Paired edits to a minibinder against a DUF985 domain-containing protein

The target was a DUF985 domain-containing protein from Actinomycetes.

Target sequence: MASESPAVPETARILDLAPHPEGGWYRQTWRSDTTVHPAGYPGERAAATAIYFLLCPGERSRWHVVRSAELWLWHAGGPLVLQLGGDGDQPSAEPDTVVLGSDLAAGQRPQAVVPPGTWQSARPLNDSEVLVSCVVSPGFDFADFRLLDDPSFD

Starting sequence of the 63-residue binder: QFTEAELQYIAKWIANVALHQIDKGSDDFSEVERMLGQVDPETRKKLTKLTAEKLAELIREQQ

Predicted complex (target, then binder):
């Protein structure tokens, strides 16, 4: 069997999304023209940045931390499990869970905020793709980002 | 300062953005340039080399 790159999902083609190394597909859709100099940051930042983010079944956003707060906004597809792992050196063994989606009666919510410096991970709840936006404020910079180095966490 | 694991991850990230432009026949690499510009010049030299290596690898996997 020939080795192939993953097929491009229709949603990713329509929205011009690029593959993300963790799985999933994204594109930055907005970078604020306003520049801020927030205390505790190593330099200036855009006031906010926003992306589309698409997760297909079997894909996930791996455990990571961002210095800034991150707002997840559910748009379409199935529900998404967002886990919040606290602000320790590693994600909590018992993370908090938020389900993003449209079924309000079942406790799903269309948005959630990950507080600054908080471990986060995400994946589709079921066999449907999930489209969200993620807004980071102050805006995203690689200097603000850390991955979990311990693959025993999921 | 970035760990080696973080540099490898960021390099693959940038390479995927570059490949996306190549695959659609675009010559617009301004997002790649912006991403590389986020880091100091010494890190950028490392990241540019690693990104080129990851991109070459990804292109071979498409063949």
């Amino acid at each position: 069997m020939a080795s192939e790159s993953p097929a491009v999902p229709e949603t990713a083609r329509i929205l011009d999304l690029a593959p993300h190394p963790e799985g999933g597909w994204y594109r930055q859709t907005w970078r604020s023209d306003t520049t801020v100099h927030p205390a505790g940051y190593p330099g200036e930042r855009a006031a906010a940045t926003a992306i589309y983010f698409l997760l297909c079944p079997g894909e996930r956003s791996r455990w990571h931390v961002v210095r800034s707060a991150e707002l997840w906004l559910w748009h379409a597809g199935g529900p998404l499990v967002l886990q919040l792992g606290g602000d320790g050196d590693q994600p909590s063994a018992e993370p908090d869970t938020v389900v993003l989606g449209s079924d309000l009666a079942a406790g799903q919510r269309p948005q959630a905020v990950v507080p600054p410096g908080t471990w986060q991970s995400a994946r589709p709840l079921n066999d449907s793709e999930v489209l969200v936006s993620c807004v980071v404020s102050p805006g995203f910079d690689f200097a603000d980002f850390r991955l979990l180095d311990d693959p025993s966490f999921d | 300062q970035f760990t080696e694991a973080e540099l490898q991850y960021i390099a693959k990230w940038i390479a995927n953005v570059a490949l996306h432009q190549i695959d659609k026949g675009s010559d617009d690499f301004s997002e790649v340039e912006r991403m590389l510009g986020q880091v100091d010049p010494e890190t950028r030299k490392k990241l540019t080399k690693l990104t080129a290596e990851k991109l070459a690898e990804l292109i071979r996997e498409q063949q």

All structures and outcomes described here are predictions from a structural model and have not been verified by measurement.

The F2M/K12L mutant showed essentially unchanged predicted binding relative to the starting design, which remained the template. In the binder's N-terminal loop, M2 rested against target F142 as F2 had, and in helix 1, L12 took over the contact of K12 with target P21. Both contacts appeared to need only some nonpolar surface, which the old and new side chains all supplied.

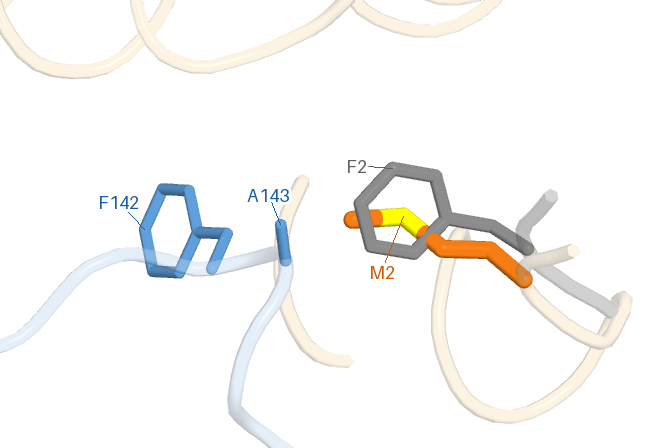
F2M beside target F142 and A143, with the old side chain in gray, the new one in orange and target residues in blue. Only one of the repeated predictions is pictured each time, with dashes for its possible hydrogen bonds; only those that persist from model to model count as bonds in the text.

In terms of predicted binding, I14W/Q38F was a large step backward and was discarded. In the template, I14 of helix 1 lay against target F142, while Q38, in the loop after helix 2, touched target D141 and F142 and hydrogen-bonded to the F142 backbone. The mutant could not be placed reliably on the target. Added bulk may have crowded F142, and a phenylalanine side chain could not have supplied the hydrogen bond.

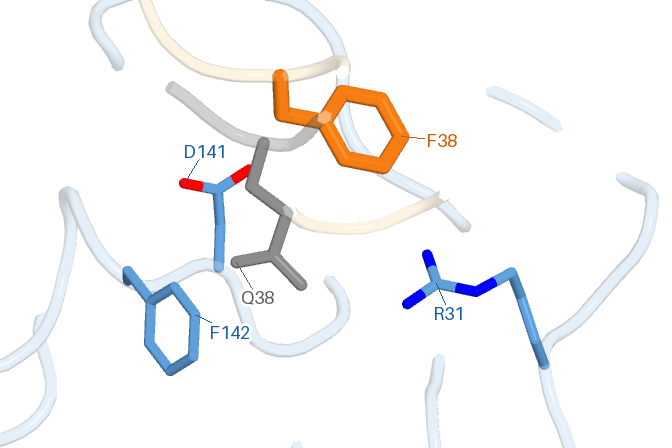
Q38F laid onto the template's pose, near target R31, D141 and F142.

The E33D/R34Q mutant was predicted to bind more tightly and became the template. Both edits lay in helix 2, where position 33 had no persistent target contact before or after. Binder R34 had rested against target R31, bringing two positive charges together. Neutral Q34 kept the contact without the repulsion, a plausible source of the gain, although the edits were not separated. Binder H20 also gained a hydrogen bond to the backbone of target D16.

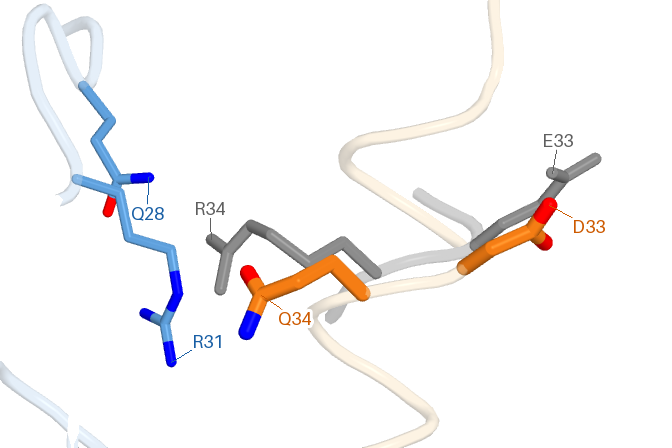
R34Q and E33D, with target Q28 and R31.

The computed effect of Y9F/N16L on target engagement was negligible, and the template was kept. In helix 1, F9 met the same target residues as Y9 (H20, P21, E22, F145 and L147), suggesting that the ring mattered more than the hydroxyl. Binder L16 gave up the hydrogen bond from N16 to the backbone of target P19 but lay against both P19 and P21, possibly an even trade.

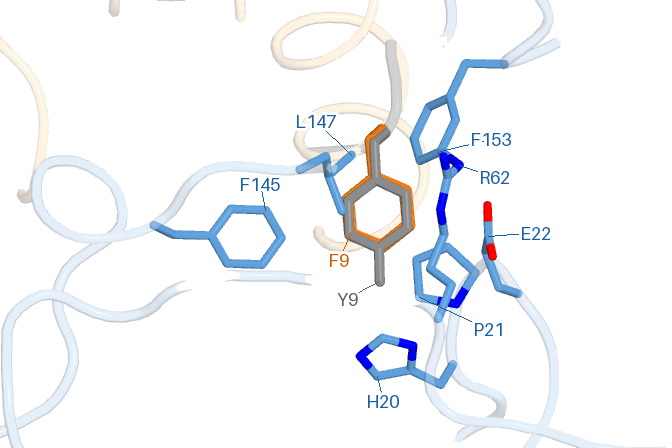
Y9F among target H20, P21, E22, F145 and L147.

The F2H/N16L mutant showed improved predicted binding, and both edits were carried forward. Binder H2 replaced the nonpolar contacts of F2 with target F142 and A143 by a hydrogen bond to the F142 backbone. Binder L16 again traded its hydrogen bond for contact with target P19 and P21, and binder W13 newly reached target F145. Histidine was a plausible contributor, but N16L had a different partner in the preceding mutant, so credit could not be assigned.

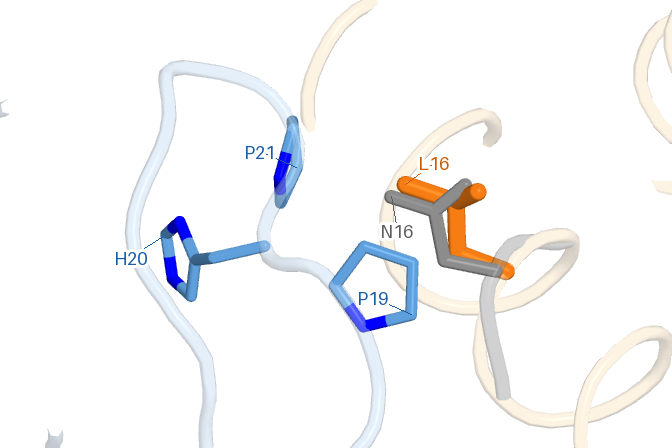
N16L beside target P19, H20 and P21.

For modelled binding, I10M/E31L was a major setback, and the template stood. Binder I10, in helix 1, had sat against target F142 and F145, whereas E31, in helix 2, only grazed target Y26 and Q28. No dependable bound arrangement emerged for the mutant. Flexible methionine may have fitted the aromatic rings less well than branched isoleucine, or the loss of glutamate may have mattered.

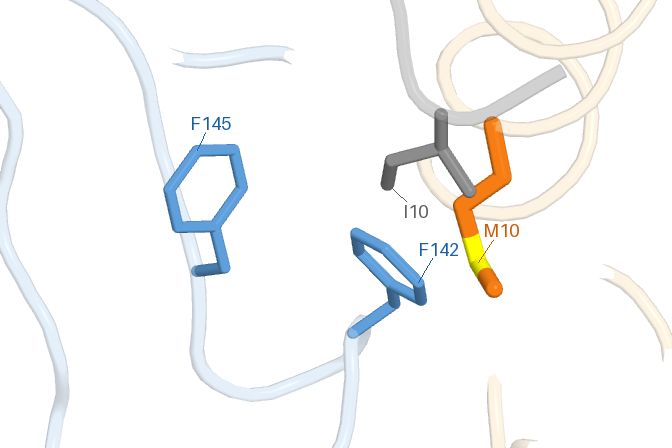
I10M beside target F142 and F145.

The I10W/M35Q mutant was expected to bind far less tightly than the template and was set aside. Binder I10 and M35, the latter in helix 2, had both contributed nonpolar surface around target F142. The mutant's position on the target was uncertain. Tryptophan may have been too large for the space, and glutamine too polar to cover a phenyl ring.

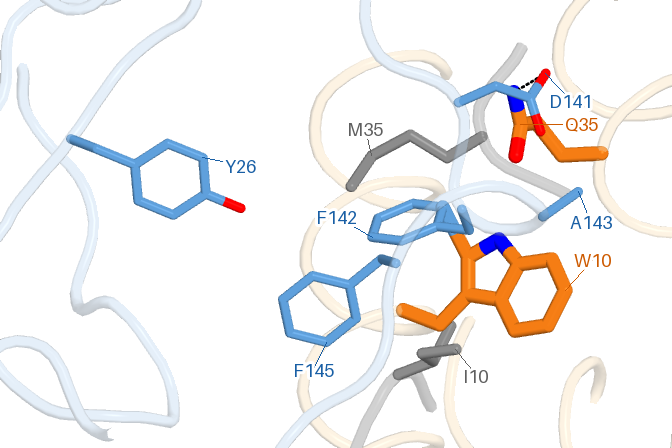
I10W and M35Q, with target Y26, D141, F142, A143 and F145.

With H2F/E6P, predicted target engagement fell sharply, and neither edit was kept. Binder E6, in helix 1, had lain against target R146, forming a salt bridge with it and a hydrogen bond to the backbone of target L147. P6, with no carboxylate, made no lasting contact. Binder F2 lost the hydrogen bond to target F142 and instead met target V65, D144 and R146, suggesting that this end of the binder had lost its anchoring and shifted.

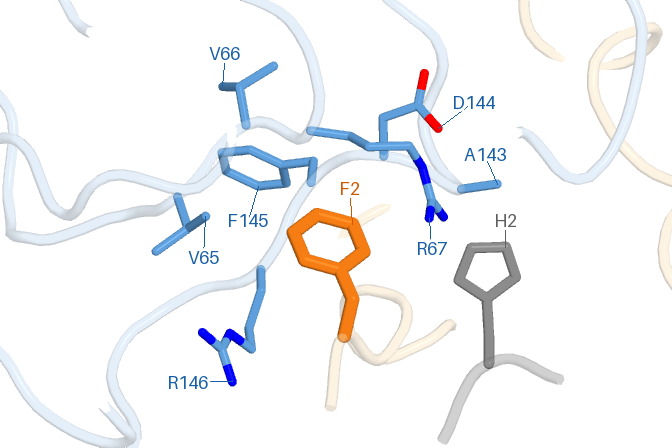
H2F with the template laid onto the mutant's pose, near target V65, D144 and R146.

The I10M/E31I mutant showed greatly reduced predicted binding and was dropped. As with I10M/E31L, the model found no reliable placement. The result was consistent with a need for isoleucine against target F142 and F145, but both mutants also replaced binder E31 with a hydrophobic residue, so the two explanations remained entangled.

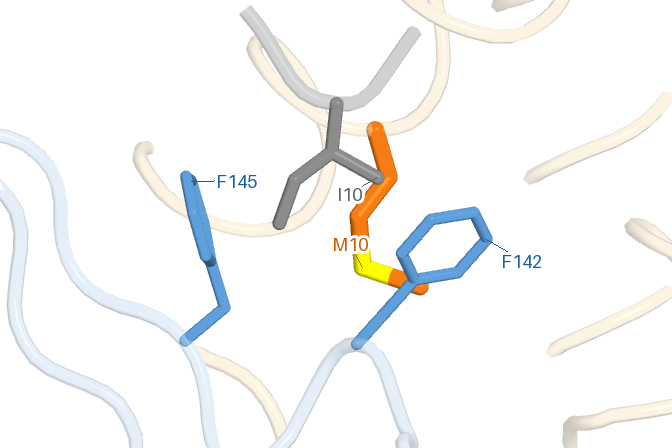
I10M with target F142 and F145.

In computed binding, K24G/E31M fell far behind the template, which was retained. Binder K24, in helix 1, had contacted target D16 and formed a salt bridge with it. Glycine removed that charge and may also have loosened the helix, and the mutant had no well-defined bound position. Binder I10 was intact here, which raised suspicion of position 31, although the faint contacts of E31 offered no explanation.

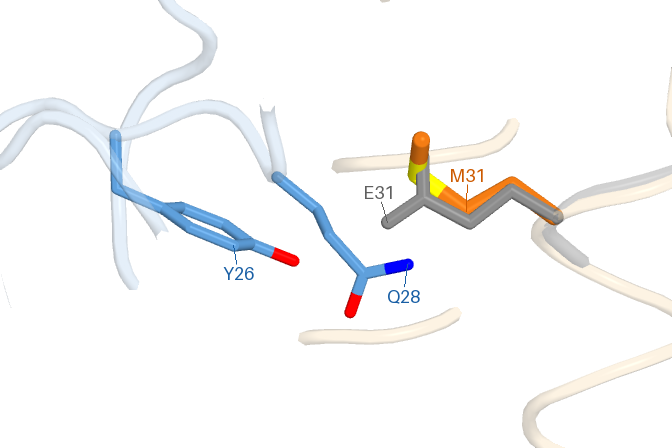
E31M laid onto the template's pose, near target Y26 and Q28.

The H2F/Q34R mutant was predicted to bind less tightly, and the template was unchanged. The edits restored two starting residues. Binder F2 touched target F142 without the backbone hydrogen bond, and binder R34 again placed a positive charge beside target R31. Elsewhere, binder Y9 gained a hydrogen bond to target E22, while binder E6 no longer lay against target R146. The outcome supported H2 and Q34 jointly without ranking them.

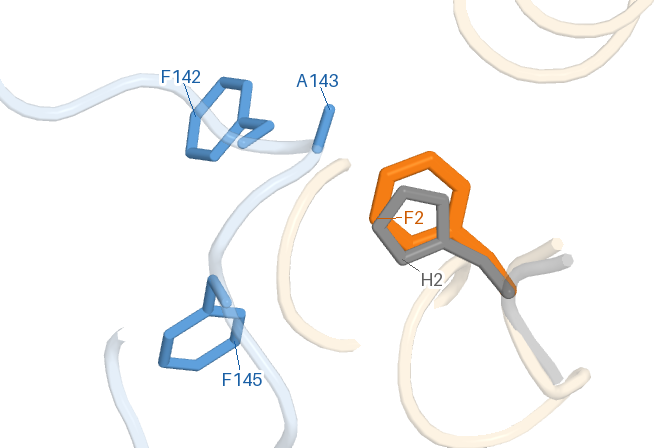
H2F beside target F142, A143 and F145.

Modelled target engagement was much reduced by H2F/A5Y, which was not adopted. Binder F2 again exchanged the hydrogen bond to target F142 for a nonpolar contact. In helix 1, A5 had only brushed target D149, whereas Y5 lay against target L147 and D149 and hydrogen-bonded to target R62. These added contacts did not explain so large a decline, though the lost hydrogen bond may have contributed.

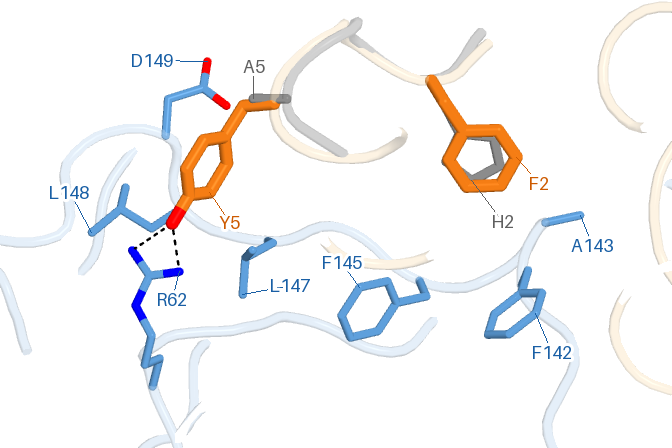
H2F and A5Y, with target R62, F142, L147 and D149.

The A5V/E6D mutant showed reduced predicted binding and was not carried forward. Binder V5 made fuller contact with target D149. Binder D6 kept the hydrogen bond to the backbone of target L147 but lost the contact and salt bridge with target R146, probably because aspartate is a methylene shorter than glutamate. Binder K24 and Q34 also ceased to rest against target D16 and R31, respectively.

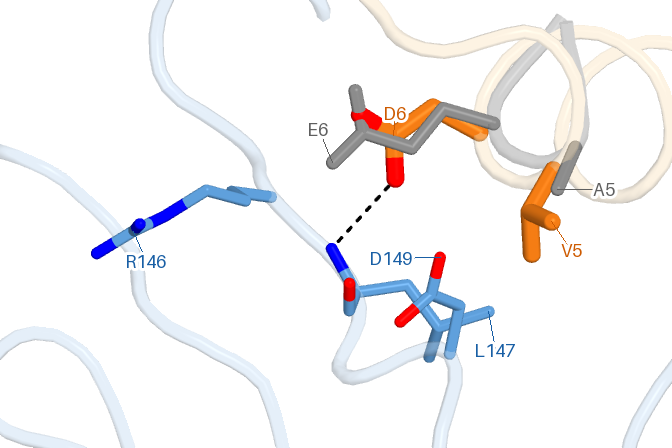
E6D and A5V, with target R146, L147 and D149.

In terms of predicted binding, E6R/E31P was far inferior, and the template remained. The mutant could not be positioned with confidence. Arginine at binder position 6 would have replaced the salt bridge to target R146 with a like-charge pairing, and proline at position 31 could have disrupted helix 2. Either might have been sufficient.

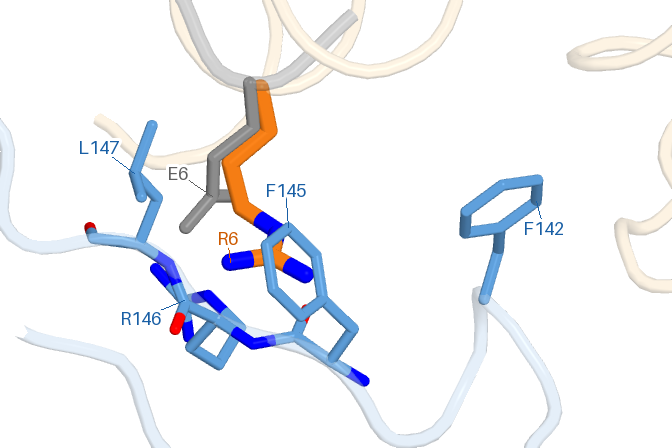
E6R laid onto the template's pose, near target F142, F145, R146 and L147.

The E6D/I10Y mutant was computed to bind much less tightly and was discarded. Binder D6 lost its links to target R146 and L147 and only skimmed target F142, while binder Y10 touched F142 but not F145. Binder W13 lost both phenylalanines and binder I14 lost F142, suggesting that the larger ring had displaced its neighbours. New contacts from binder H2 to target F142, and a hydrogen bond from binder E31 to target Y26, did not compensate.

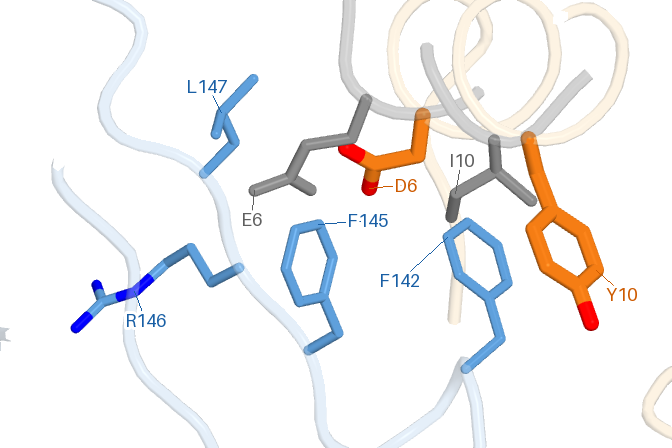
E6D and I10Y, with target F142, F145, R146 and L147.

Predicted target engagement improved with D40E/K46E, and this mutant became the template. Neither binder position 40, in the loop before helix 3, nor position 46, within that helix, touched the target consistently before or after. The contacts therefore did not explain the gain, which may have reflected the binder's own conformation or its more negative charge.

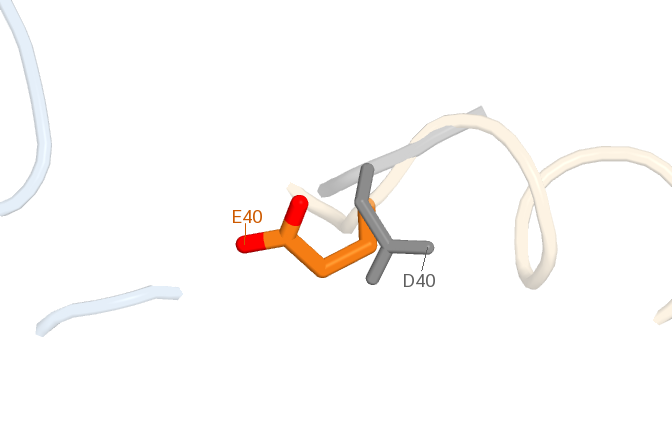
D40E, with no target residue close enough to be drawn.

The Q1N/D27T mutant showed about the same predicted binding as the template, and neither edit was retained. Binder N1 formed a hydrogen bond through its backbone to target R146, where Q1 had made no stable contact. Loop position 27 of the binder stayed off the interface, and binder K24 no longer rested against target D16. These peripheral changes may have been minor or may have cancelled.

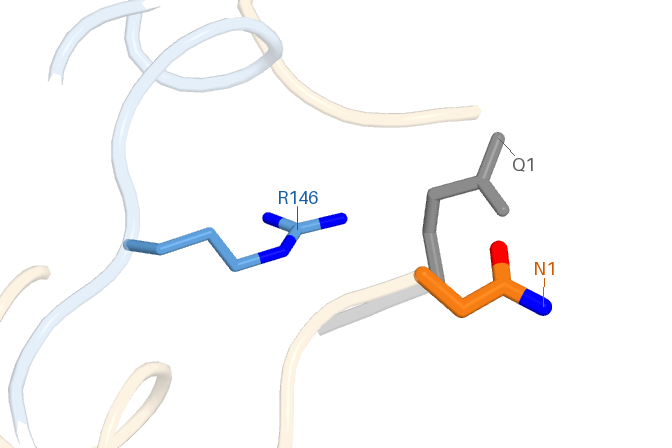
Q1N beside target R146.

For expected binding, I10Y/H20F was a large step down, and the template was kept. Binder H20, in helix 1, had hydrogen-bonded to the side chain and backbone of target D16. F20 lay against target D16, L17 and A18 but could form neither bond, and binder K24 stopped resting against D16. Binder Y10 touched target F142, as H2 and V39 now did, but W13 and I14 again lost that residue. This repeated pattern pointed to crowding by tyrosine.

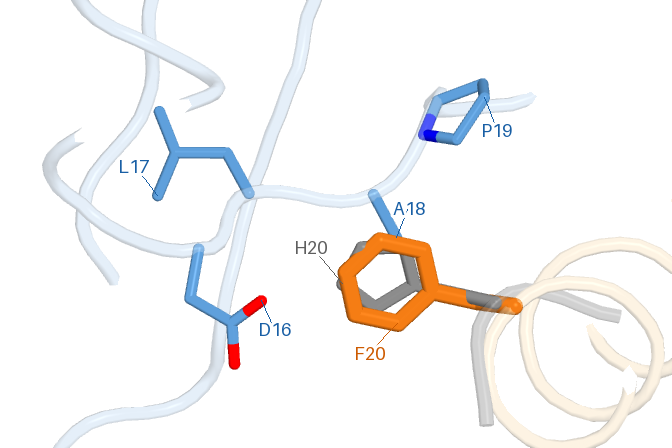
H20F beside target D16, L17, A18 and P19.

The I14K/Q38H mutant was predicted to bind far more weakly and was dropped. No trustworthy complex was obtained. Lysine placed a charge where binder I14 had covered target F142. Histidine may not have reproduced the fit of binder Q38, whose side chain bonded to the F142 backbone and whose backbone bonded to that of target A143. Positions 14 and 38 were only ever edited together, so their roles were not separated.

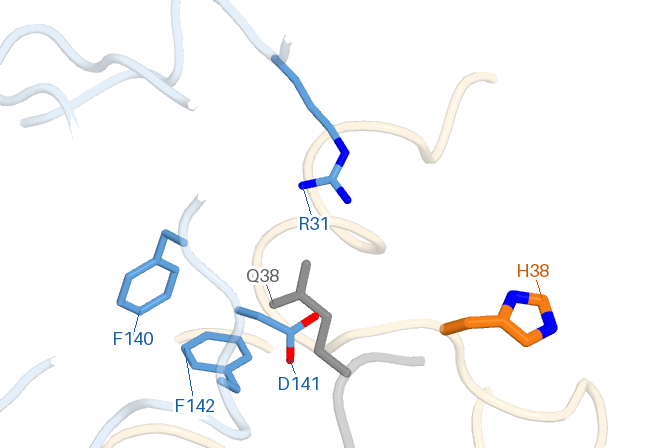
Q38H laid onto the template's pose, near target R31, F140, D141 and F142.

The best design overall was F2H/N16L/E33D/R34Q/D40E/K46E. Its predicted binding was far better than that of the starting design, and its interface was modelled with confidence.

Final sequence: QHTEAELQYIAKWIALVALHQIDKGSDDFSEVDQMLGQVEPETRKELTKLTAEKLAELIREQQ

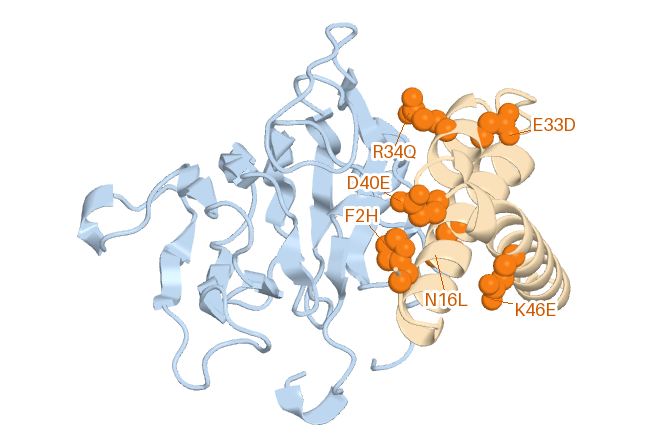
The final complex, with the target in pale blue, the binder in pale orange and side chains that differ from the start as orange spheres.

Overall, the predictions favored a close-fitting nonpolar surround for target F142, supplied by binder I10, W13, I14 and M35. Binder W13, which was never edited, also spanned target H20, P21, Y26, F140 and F145 and hydrogen-bonded to Y26, with binder V17 alongside. An aromatic ring at binder position 9 suited the patch around target P21, F145 and L147, while K12 and L16 offered aliphatic surface to the target's prolines. Around this core, the favored design used H2 and Q38 to hydrogen-bond to the target F142 backbone, a full-length glutamate at position 6 to reach target R146 and L147, H20 and K24 to engage target D16, and neutral Q34 beside target R31. It also carried D33, E40 and E46, whose contributions were unexplained.

The predictions disfavored larger, more flexible or more polar replacements in the core around target F142, positive charge facing target R31 or R146, shortening of binder E6, loss of the polar partners of target D16, and extra bulk at binder position 5. Every mutant that replaced binder E31 also fared much worse, despite that residue's slight contact. Because all edits were made in pairs, these preferences for individual positions remained inferences.